The problem at this site is one of mixed chemistry. The target, a Sel1 repeat protein from Leptotrichia, presents a helical surface rich in tyrosine, phenylalanine, leucine and isoleucine, with acidic, basic and amide side chains set among them. A binder has to cover the greasy and aromatic parts without stranding the polar groups beside them. Every structure and every binding outcome described here was computed, and none was measured in a laboratory.

Target sequence: MKKWIYILFASLLLAACSKTDSGYDALEKGLIGILEKKDYEYIMKNINDSAKAGNEDVYGLAYTYLAENGTMFFNKYMKKSKGIAEYYQALLLQQTNGDETQILDLLESATKQGNIKAYYMIGNIYENKLEFTKAQEYLKKGKDAGEIYALYSYEYNKNLMNFYKRIEELNKS

The starting binder, a 72-residue minibinder, met this surface mainly through two helices.

Starting binder sequence: MFSSLYNRILRKNFEKQRDKNIKRFDEMTKGLSPEEREEFAEELMEMLEEQEEAFEEIEEEEIEEFERRRRR

This is the structural model for those sequences.
């Protein structure tokens, strides 16, 4: 078993111990089913039961297990997952070179549903486009909401923008 | 939740951004003297290293917390 899958699975078991939500029972069955190589229908029944119970951790398990086949699952839970399904579908599209407008729409929807992880990802997209002012707008929102990667990236992005401005000024002289 | 998956995704995104910034730097500094290019290159590398170290600190803190919980 790959090391990162072990770390992922152990993290899920720890989260289950700290929660009283019944959705963790189904998550655990899905996870164990994956490890024991049970059939797809058994694993997906438990993953769906966990999501229906309002479990927030099952989306990362689904992302790992389904990989490029996850779109149907994430679409099923759009606007029902506090923006988590939207976040993971956007990540899937990004990894498969999907439409950037669709990626941004999903991440925006995720932020409006309270998923603060989406702020950093939107900032990344605008930074990659060298739209530093727009990137900083989203990174500031993430920073103010307590998202740790946005916190460290906000000042970095400002410094990078000013760095390039200084170079542009020298080229004009 | 799922911090290790999130950290892997973010590390890959940072590496892509770093590569793009290096390419942009090369293009933007073609008209500068070798001394000016060297000075700016050192500054860019310092910014990129500081950002990578910040992400490493986040990842190390999360691994340490995970291991503390596991020992119980």
């Amino acid at each position: 078993m790959k090391k990162w899958i072990y770390i992922l699975f152990a993290s899920l078991l720890l989260a289950a111990c700290s929660k009283t939500d019944s959705g963790y029972d189904a998550l655990e069955k899905g996870l164990i089913g994956i490890l024991e190589k049970k059939d797809y229908e058994y694993i997906m029944k438990n993953i769906n039961d966990s999501a229906k119970a309002g479990n927030e951790d099952v989306y990362g398990l689904a992302y790992t297990y389904l990989a490029e086949n996850g779109t149907m699952f994430f679409n099923k839970y759009m606007k029902k997952s506090k923006g988590i399904a939207e976040y993971y579908q956007a990540l899937l599209l990004q990894q498969t070179n999907g439409d950037e407008t669709q990626i941004l729409d999903l991440l925006e929807s995720a932020t409006k549903q309270g998923n603060i992880k989406a702020y950093y990802m939107i900032g990344n997209i605008y930074e990659n486009k060298l739209e530093f002012t727009k990137a900083q707008e989203y990174l500031k929102k993430g920073k103010d909401a307590g998202e740790i990667y946005a916190l460290y990236s906000y000042e970095y992005n400002k410094n990078l923008m000013n760095f390039y401005k200084r170079i542009e000024e020298l080229n004009k002289s | 939740m799922f911090s290790s998956l999130y950290n892997r995704i973010l590390r890959k995104n940072f590496e892509k951004q770093r590569d793009k910034n290096i390419k942009r730097f090369d293009e933007m500094t073609k008209g500068l003297s070798p001394e000016e290019r060297e000075e700016f290159a050192e500054e860019l590398m310092e910014m990129l290293e500081e950002q990578e170290e910040a992400f490493e600190e986040i990842e190390e803190e999360e691994i340490e917390e995970f291991e503390r919980r596991r020992r119980r």

In the binder's first helix, Leu5, Ile9 and Leu10 lay against target aromatics, Gln17 and Asn21 made hydrogen bonds, and Phe25 and Met28 reached target Ile167. In the second helix, Phe40, Leu44 and Met47 met target Phe163, while Ile58 touched target Tyr149 and Tyr152. This design was the first reference; a trial's replacements were carried forward only when the trial outranked the reference.

Trial 1 combined p.Phe2Leu, p.Asn21Ser and p.Glu43Asp, and was predicted to impair binding. In the binder's N-terminal loop, Leu2 lost the contacts of Phe2 with target Leu8 and Leu61. In helix 1, Ser21 gave up the hydrogen bonds of Asn21 to target Tyr164, while Asp43 in helix 2 kept the salt bridge to target Arg166. The smaller side chains at 2 and 21 probably reached less, but the trial cannot divide the blame. The reference stayed.

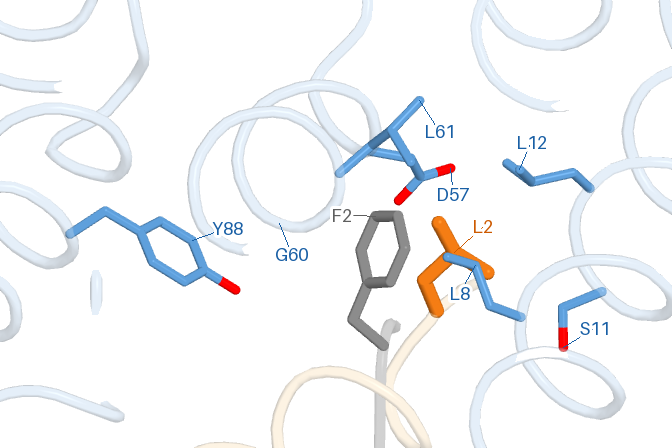
Close-up of p.Phe2Leu, old side chain gray, new one orange and target residues blue, including Leu8, Leu12, Asp57 and Leu61. Throughout, dashed lines are the polar contacts of just the one model drawn; the description keeps to bonds found in a majority of the models.

Trial 2 made a single replacement, p.Ile58Leu, in helix 2. It was predicted to impair binding, although Leu58 touched the same target residues as Ile58 had: Ile148, Tyr149 and Tyr152. The two side chains are equal in size and greasiness, and the contacts do not explain the loss. The reference was unchanged.

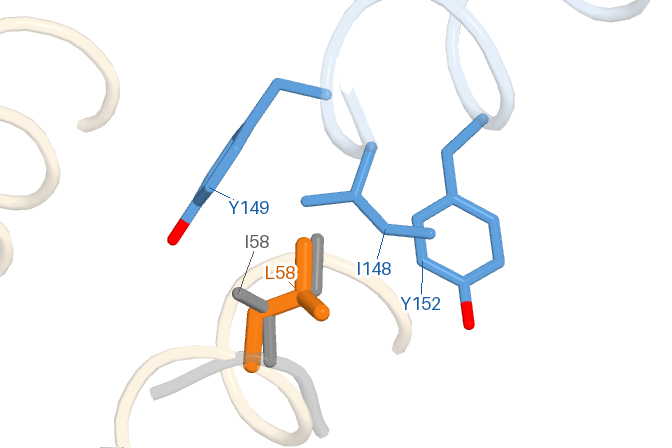
Close-up of p.Ile58Leu with target Ile148, Tyr149 and Tyr152.

Trial 3 tested p.Arg24Leu, in helix 1, and was predicted to leave binding about the same. Both Arg24 and Leu24 lay against target Leu130 and Tyr164. Elsewhere, Gln17 lost its hydrogen bonds to target Asn124 and Asn128. Perhaps the greasy contact at 24 mattered more than the charge. The reference stayed.

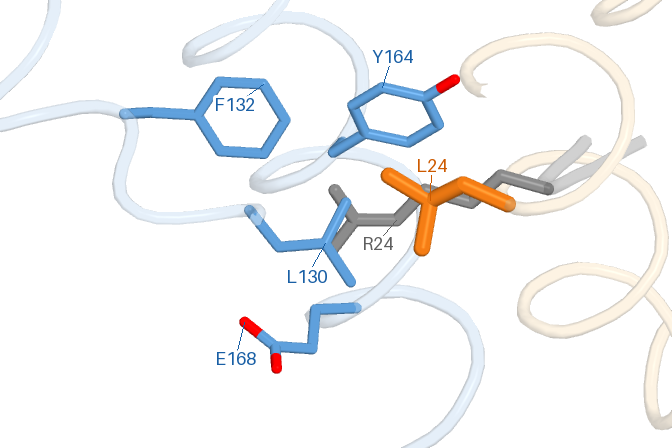
Close-up of p.Arg24Leu with target Leu130, Phe132, Tyr164 and Glu168.

Trial 4 paired p.Met1Lys with p.Glu43Tyr, and the pair was predicted to impair binding. Met1 had touched target Asp57; Lys1 made only slight contact with target Ser11, so its charge found no partner. Tyr43 kept target Phe163 but, being uncharged, lost the salt bridge to target Arg166. Either change might have contributed. The reference was kept.

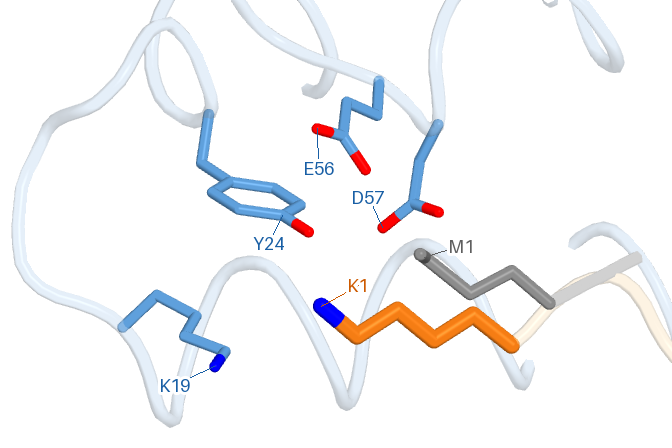
Close-up of p.Met1Lys with target Lys19, Tyr24, Glu56 and Asp57.

Trial 5 joined two helix 2 replacements, p.Gln51Ala and p.Phe66Tyr, and was predicted to impair binding by a large margin. Gln51 had made a hydrogen bond to target Ser153, which Ala51 could not make, though it still touched target Tyr156. Tyr66 contacted target Ile7 and Ala10, but no longer Ser11 or Leu14. Adding a hydroxyl in a greasy patch may have cost something, yet the two effects remain tangled. The reference stood.

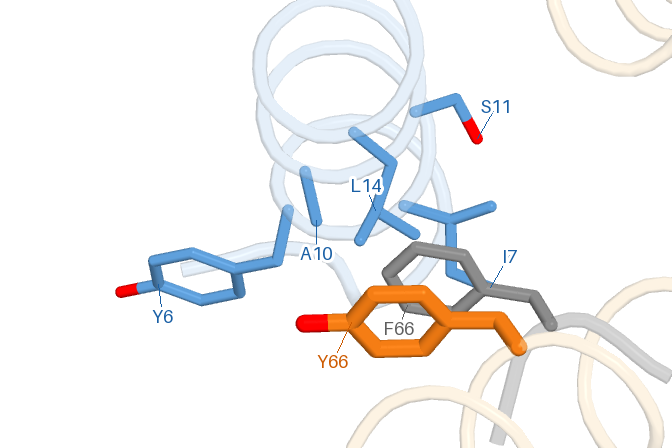
Close-up of p.Phe66Tyr with target Tyr6, Ile7, Ala10, Ser11 and Leu14.

Trial 6 brought together p.Tyr6Ser and p.Phe40Tyr, and was predicted to leave binding about the same. In helix 1, Tyr6 had touched target Tyr87, Lys117 and Tyr149 and made a hydrogen bond to target Glu147; the much smaller Ser6 kept only Tyr87, gaining a hydrogen bond there. In helix 2, Tyr40 held target Phe163 and Leu170 but lost Arg166 and Ile167. The contacts alone would have suggested a loss. Neither replacement was carried forward.

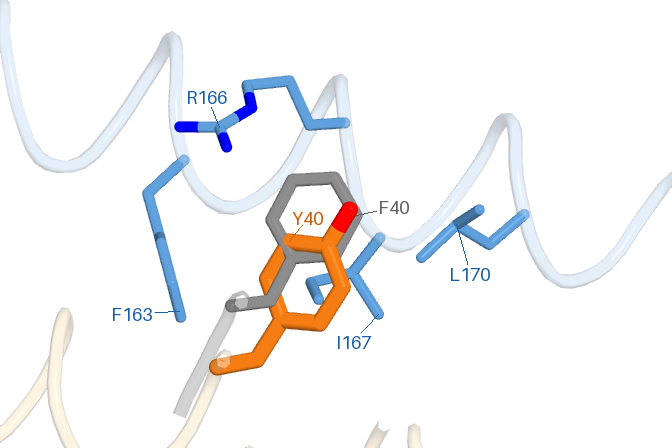
Close-up of p.Phe40Tyr with target Phe163, Arg166, Ile167 and Leu170.

Trial 7 shortened one helix 1 side chain, p.Gln17Asn, and was predicted to improve binding. Gln17 had made hydrogen bonds to the side chains of target Asn124 and Asn128 and to the backbone of Asn124. Asn17 kept the backbone bond and the one to Asn128, and added contact with target Glu127. The shorter amide probably suited this polar patch as well or better. Asn17 entered the reference.

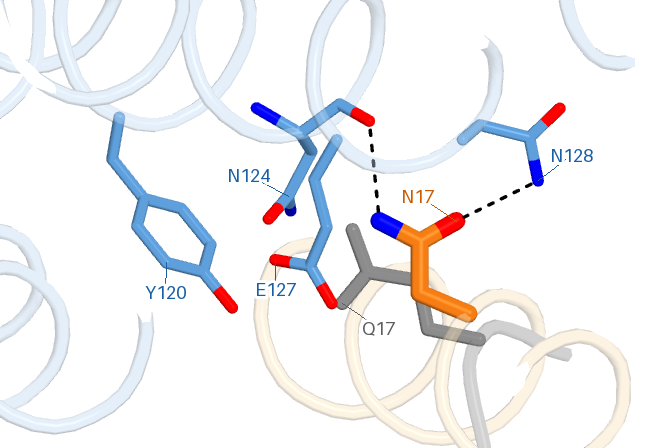
Close-up of p.Gln17Asn with target Tyr120, Asn124, Glu127 and Asn128.

Trial 8 returned to p.Arg24Leu, now beside Asn17, and was again predicted to leave binding about the same. In this reference Arg24 also had a salt bridge with target Glu168, which the uncharged Leu24 lost while keeping target Leu130 and Tyr164. That salt bridge seems to have been worth little overall. The reference did not change.

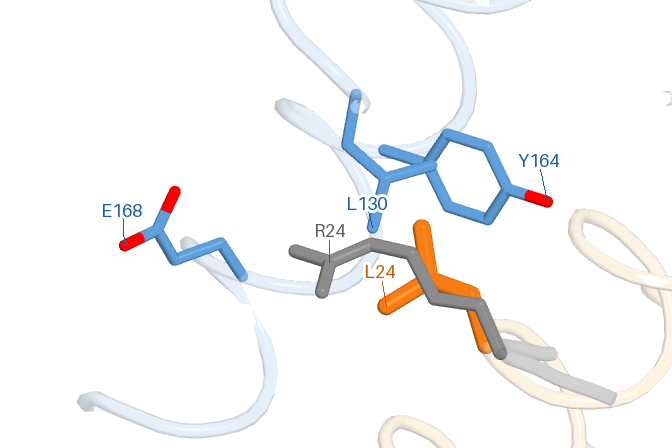
Close-up of p.Arg24Leu with target Leu130, Tyr164 and Glu168.

Trial 9 put two helix 1 replacements together, p.Leu5Thr and p.Thr29Leu, and was predicted to impair binding. Leu5 had lain against target Trp4, Gly60, Tyr63 and Tyr88; Thr5 kept only Tyr88. Leu29 touched target Ile167, just as Thr29 had. The smaller, more polar threonine is a likely contributor, though the pair was never split. The reference stayed.

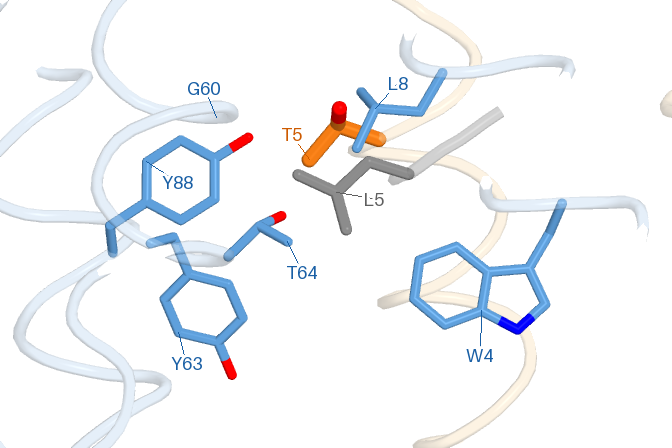
Close-up of p.Leu5Thr with target Trp4, Leu8, Gly60, Tyr63, Thr64 and Tyr88.

Trial 10 tried p.Ile58Trp in helix 2, and was predicted to impair binding. Trp58 kept target Ile148 and Tyr149 but lost Tyr152, and nearby Phe55 lost its contact with target Tyr120. The larger ring system was perhaps too bulky for the space Ile58 had filled. Ile58 remained in the reference.

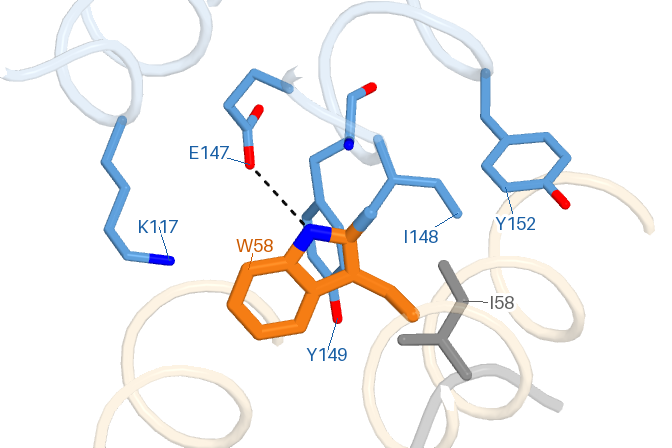
Close-up of p.Ile58Trp with target Lys117, Glu147, Ile148, Tyr149 and Tyr152.

Trial 11 combined p.Leu10Glu, p.Leu44His and p.Ile58Asn, and was predicted to leave binding about the same. Glu10, in helix 1, exchanged the contacts of Leu10 with target Tyr120 and Met121 for a hydrogen bond to Tyr87, keeping Tyr149. In helix 2, His44 still met target Phe163, and Asn58 lost Tyr152 but made a hydrogen bond to the backbone of Ile148. New polar bonds may have offset lost greasy contact, but the binder also shifted on the target, which blurs any comparison. The reference stayed.

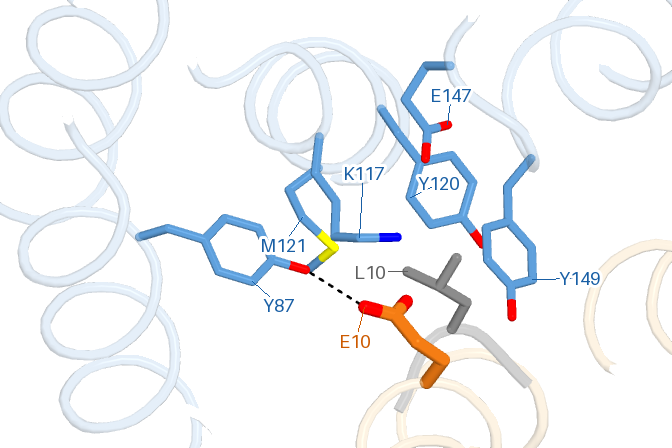
Close-up of p.Leu10Glu with target Tyr87, Lys117, Tyr120, Met121, Glu147 and Tyr149.

Trial 12 placed a charge in helix 1 with p.Met28Lys, and was predicted to leave binding about the same. Met28 had touched target Tyr164, Ile167 and Glu168; Lys28 kept only Tyr164. The hydrogen bond from the backbone of residue 28 to target Asn171 survived, as a side-chain change might allow. The reference was retained.

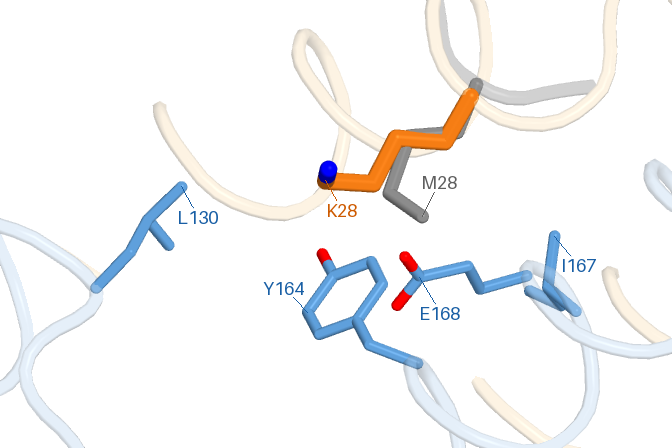
Close-up of p.Met28Lys with target Leu130, Tyr164, Ile167 and Glu168.

Trial 13 held two helix 2 replacements, p.Phe40His and p.Ala54Val, and was predicted to leave binding about the same. His40 met the same target residues as Phe40: Phe163, Ile167 and Leu170. Val54, like Ala54, lay against target Tyr152. Unchanged contacts fit an unchanged ranking, and the reference stood.

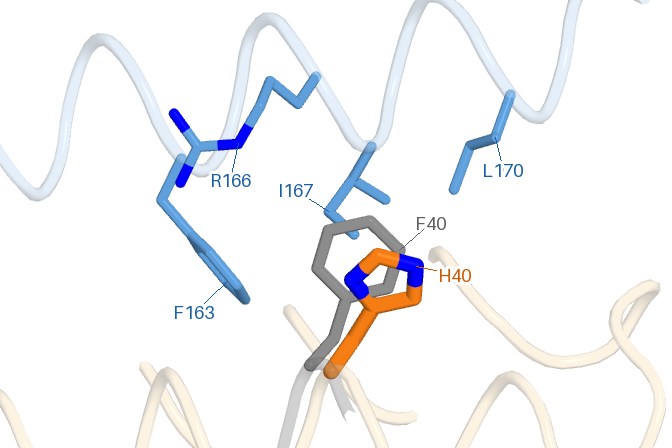
Close-up of p.Phe40His with target Phe163, Arg166, Ile167 and Leu170.

Trial 14 united p.Tyr6Lys, p.Phe40Leu and p.Ala54Gln, and was predicted to improve binding. Lys6 kept target Lys117 but lost Tyr87; Leu40 kept Phe163 and Ile167 but lost Leu170; Gln54 still touched Tyr152. Elsewhere, Glu59 gained a hydrogen bond to target Tyr149. The direct contacts do not explain the gain, and no single replacement can claim it. All three entered the reference.

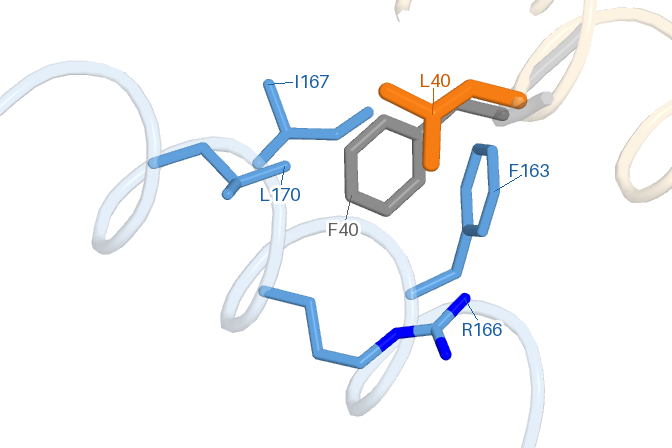
Close-up of p.Phe40Leu with target Phe163, Arg166, Ile167 and Leu170.

Trial 15 grouped p.Leu10Gly, p.Asn21Asp and p.Ile63Thr, and was predicted to impair binding. Gly10 lost all the side-chain contacts of Leu10, with target Lys117, Tyr120, Met121 and Tyr149, keeping only its backbone hydrogen bond to Tyr120. Asp21 sat near target Glu127, where like charges should repel, though it gained a hydrogen bond to Tyr156. Residue 63 had no steady target contact before or after. The first two changes are the likelier causes, and the reference stayed.

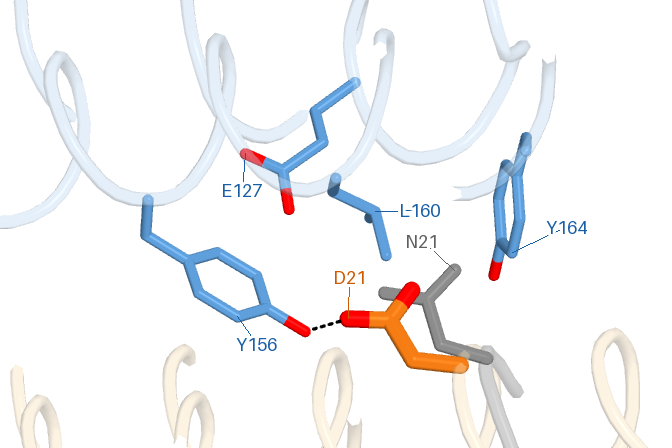
Close-up of p.Asn21Asp with target Glu127, Tyr156, Leu160 and Tyr164.

Trial 16 matched p.Leu10Val with p.Leu40Phe, and was predicted to leave binding about the same. The smaller Val10 kept target Tyr120 and Tyr149 but lost Lys117, Met121 and the backbone hydrogen bond. Phe40 kept Phe163 and Ile167 and regained Leu170. A loss at one position may have balanced a gain at the other. The reference was unchanged.

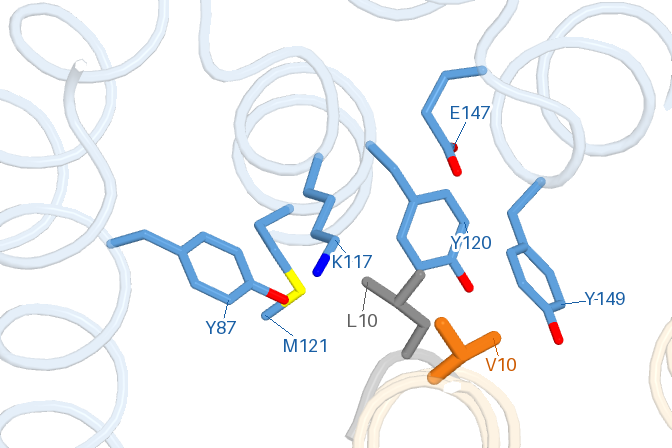
Close-up of p.Leu10Val with target Tyr87, Lys117, Tyr120, Met121, Glu147 and Tyr149.

Trial 17 coupled p.Asn21Phe with p.Phe55Ile, and was predicted to leave binding about the same. Phe21 gave up the side-chain hydrogen bonds of Asn21 to target Glu127 and Tyr164 for broad contact with Glu127, Leu130, Phe132, Tyr156 and Leu160. In helix 2, the smaller Ile55 made only slight contact with target Tyr120 and Tyr149, which Phe55 had covered. Here too, gain and loss may have cancelled. The reference stayed.

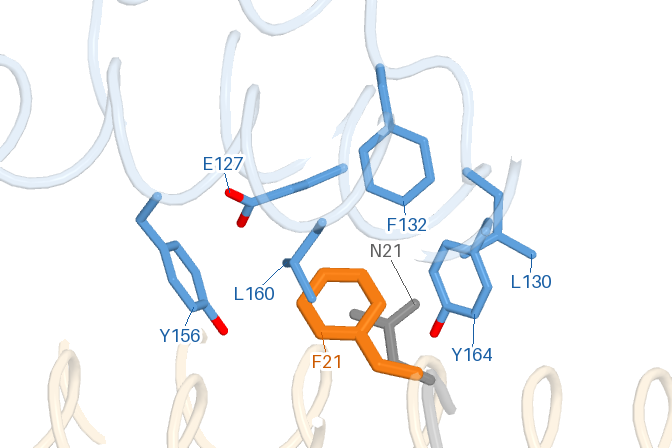
Close-up of p.Asn21Phe with target Glu127, Leu130, Phe132, Tyr156, Leu160 and Tyr164.

Trial 18 changed two helix 2 positions, p.Leu40Met and p.Glu43Ala, and was predicted to improve binding. Met40 kept target Phe163 and Ile167 and added Arg166 and Leu170. Ala43 still touched Phe163 but lost the salt bridge to Arg166. The long, flexible methionine may have repaid that loss, though the pair was not separated. Both entered the reference.

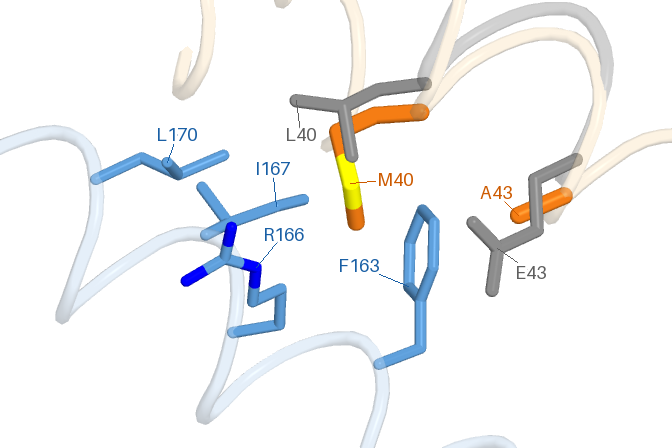
Close-up of p.Leu40Met and p.Glu43Ala with target Phe163, Arg166, Ile167 and Leu170.

That reference was the best design overall, with a predicted improvement over the start that was large. It carried Lys6, Asn17, Met40, Ala43 and Gln54.

Final binder sequence: MFSSLKNRILRKNFEKNRDKNIKRFDEMTKGLSPEEREEMAEALMEMLEEQEEQFEEIEEEEIEEFERRRRR

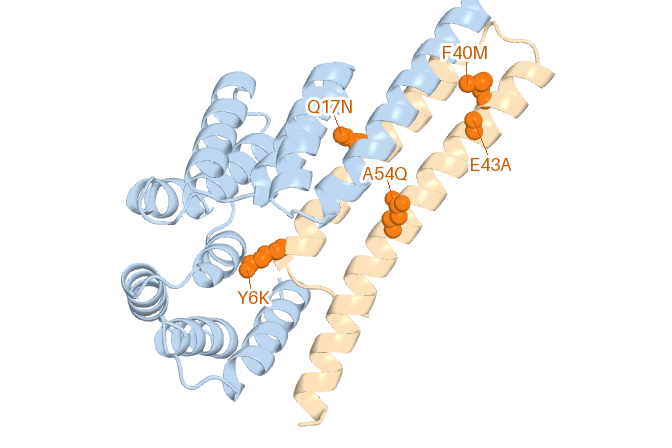
The whole final complex, target pale blue and binder pale orange, with side chains that differ from the start as orange spheres.

What does this target want from a binder? The predictions favor a greasy face on both helices. In helix 1, Leu5 and Leu10 cover target aromatics; threonine at 5 and glycine at 10 appeared only in weaker combinations, though valine and glutamate at 10 were tolerated in theirs. In helix 2, Ile58 is the clearest case, since leucine and tryptophan each impaired predicted binding alone. Position 40 accepts several side chains against target Phe163, with methionine in the best design.

The polar patch around target Asn124, Glu127 and Asn128 favors a short amide at 17, the one gain isolated to a single replacement. At 21, an added negative charge near Glu127 is best avoided, with the caution that aspartate was tested only in company. Salt bridges look less essential: Arg24 could become leucine without a predicted loss, and Glu43 became alanine within an improved pair. Lastly, the predictions advise against changing Gln51 and Phe66 together as alanine and tyrosine, the costliest combination seen, while leaving open which of the two mattered.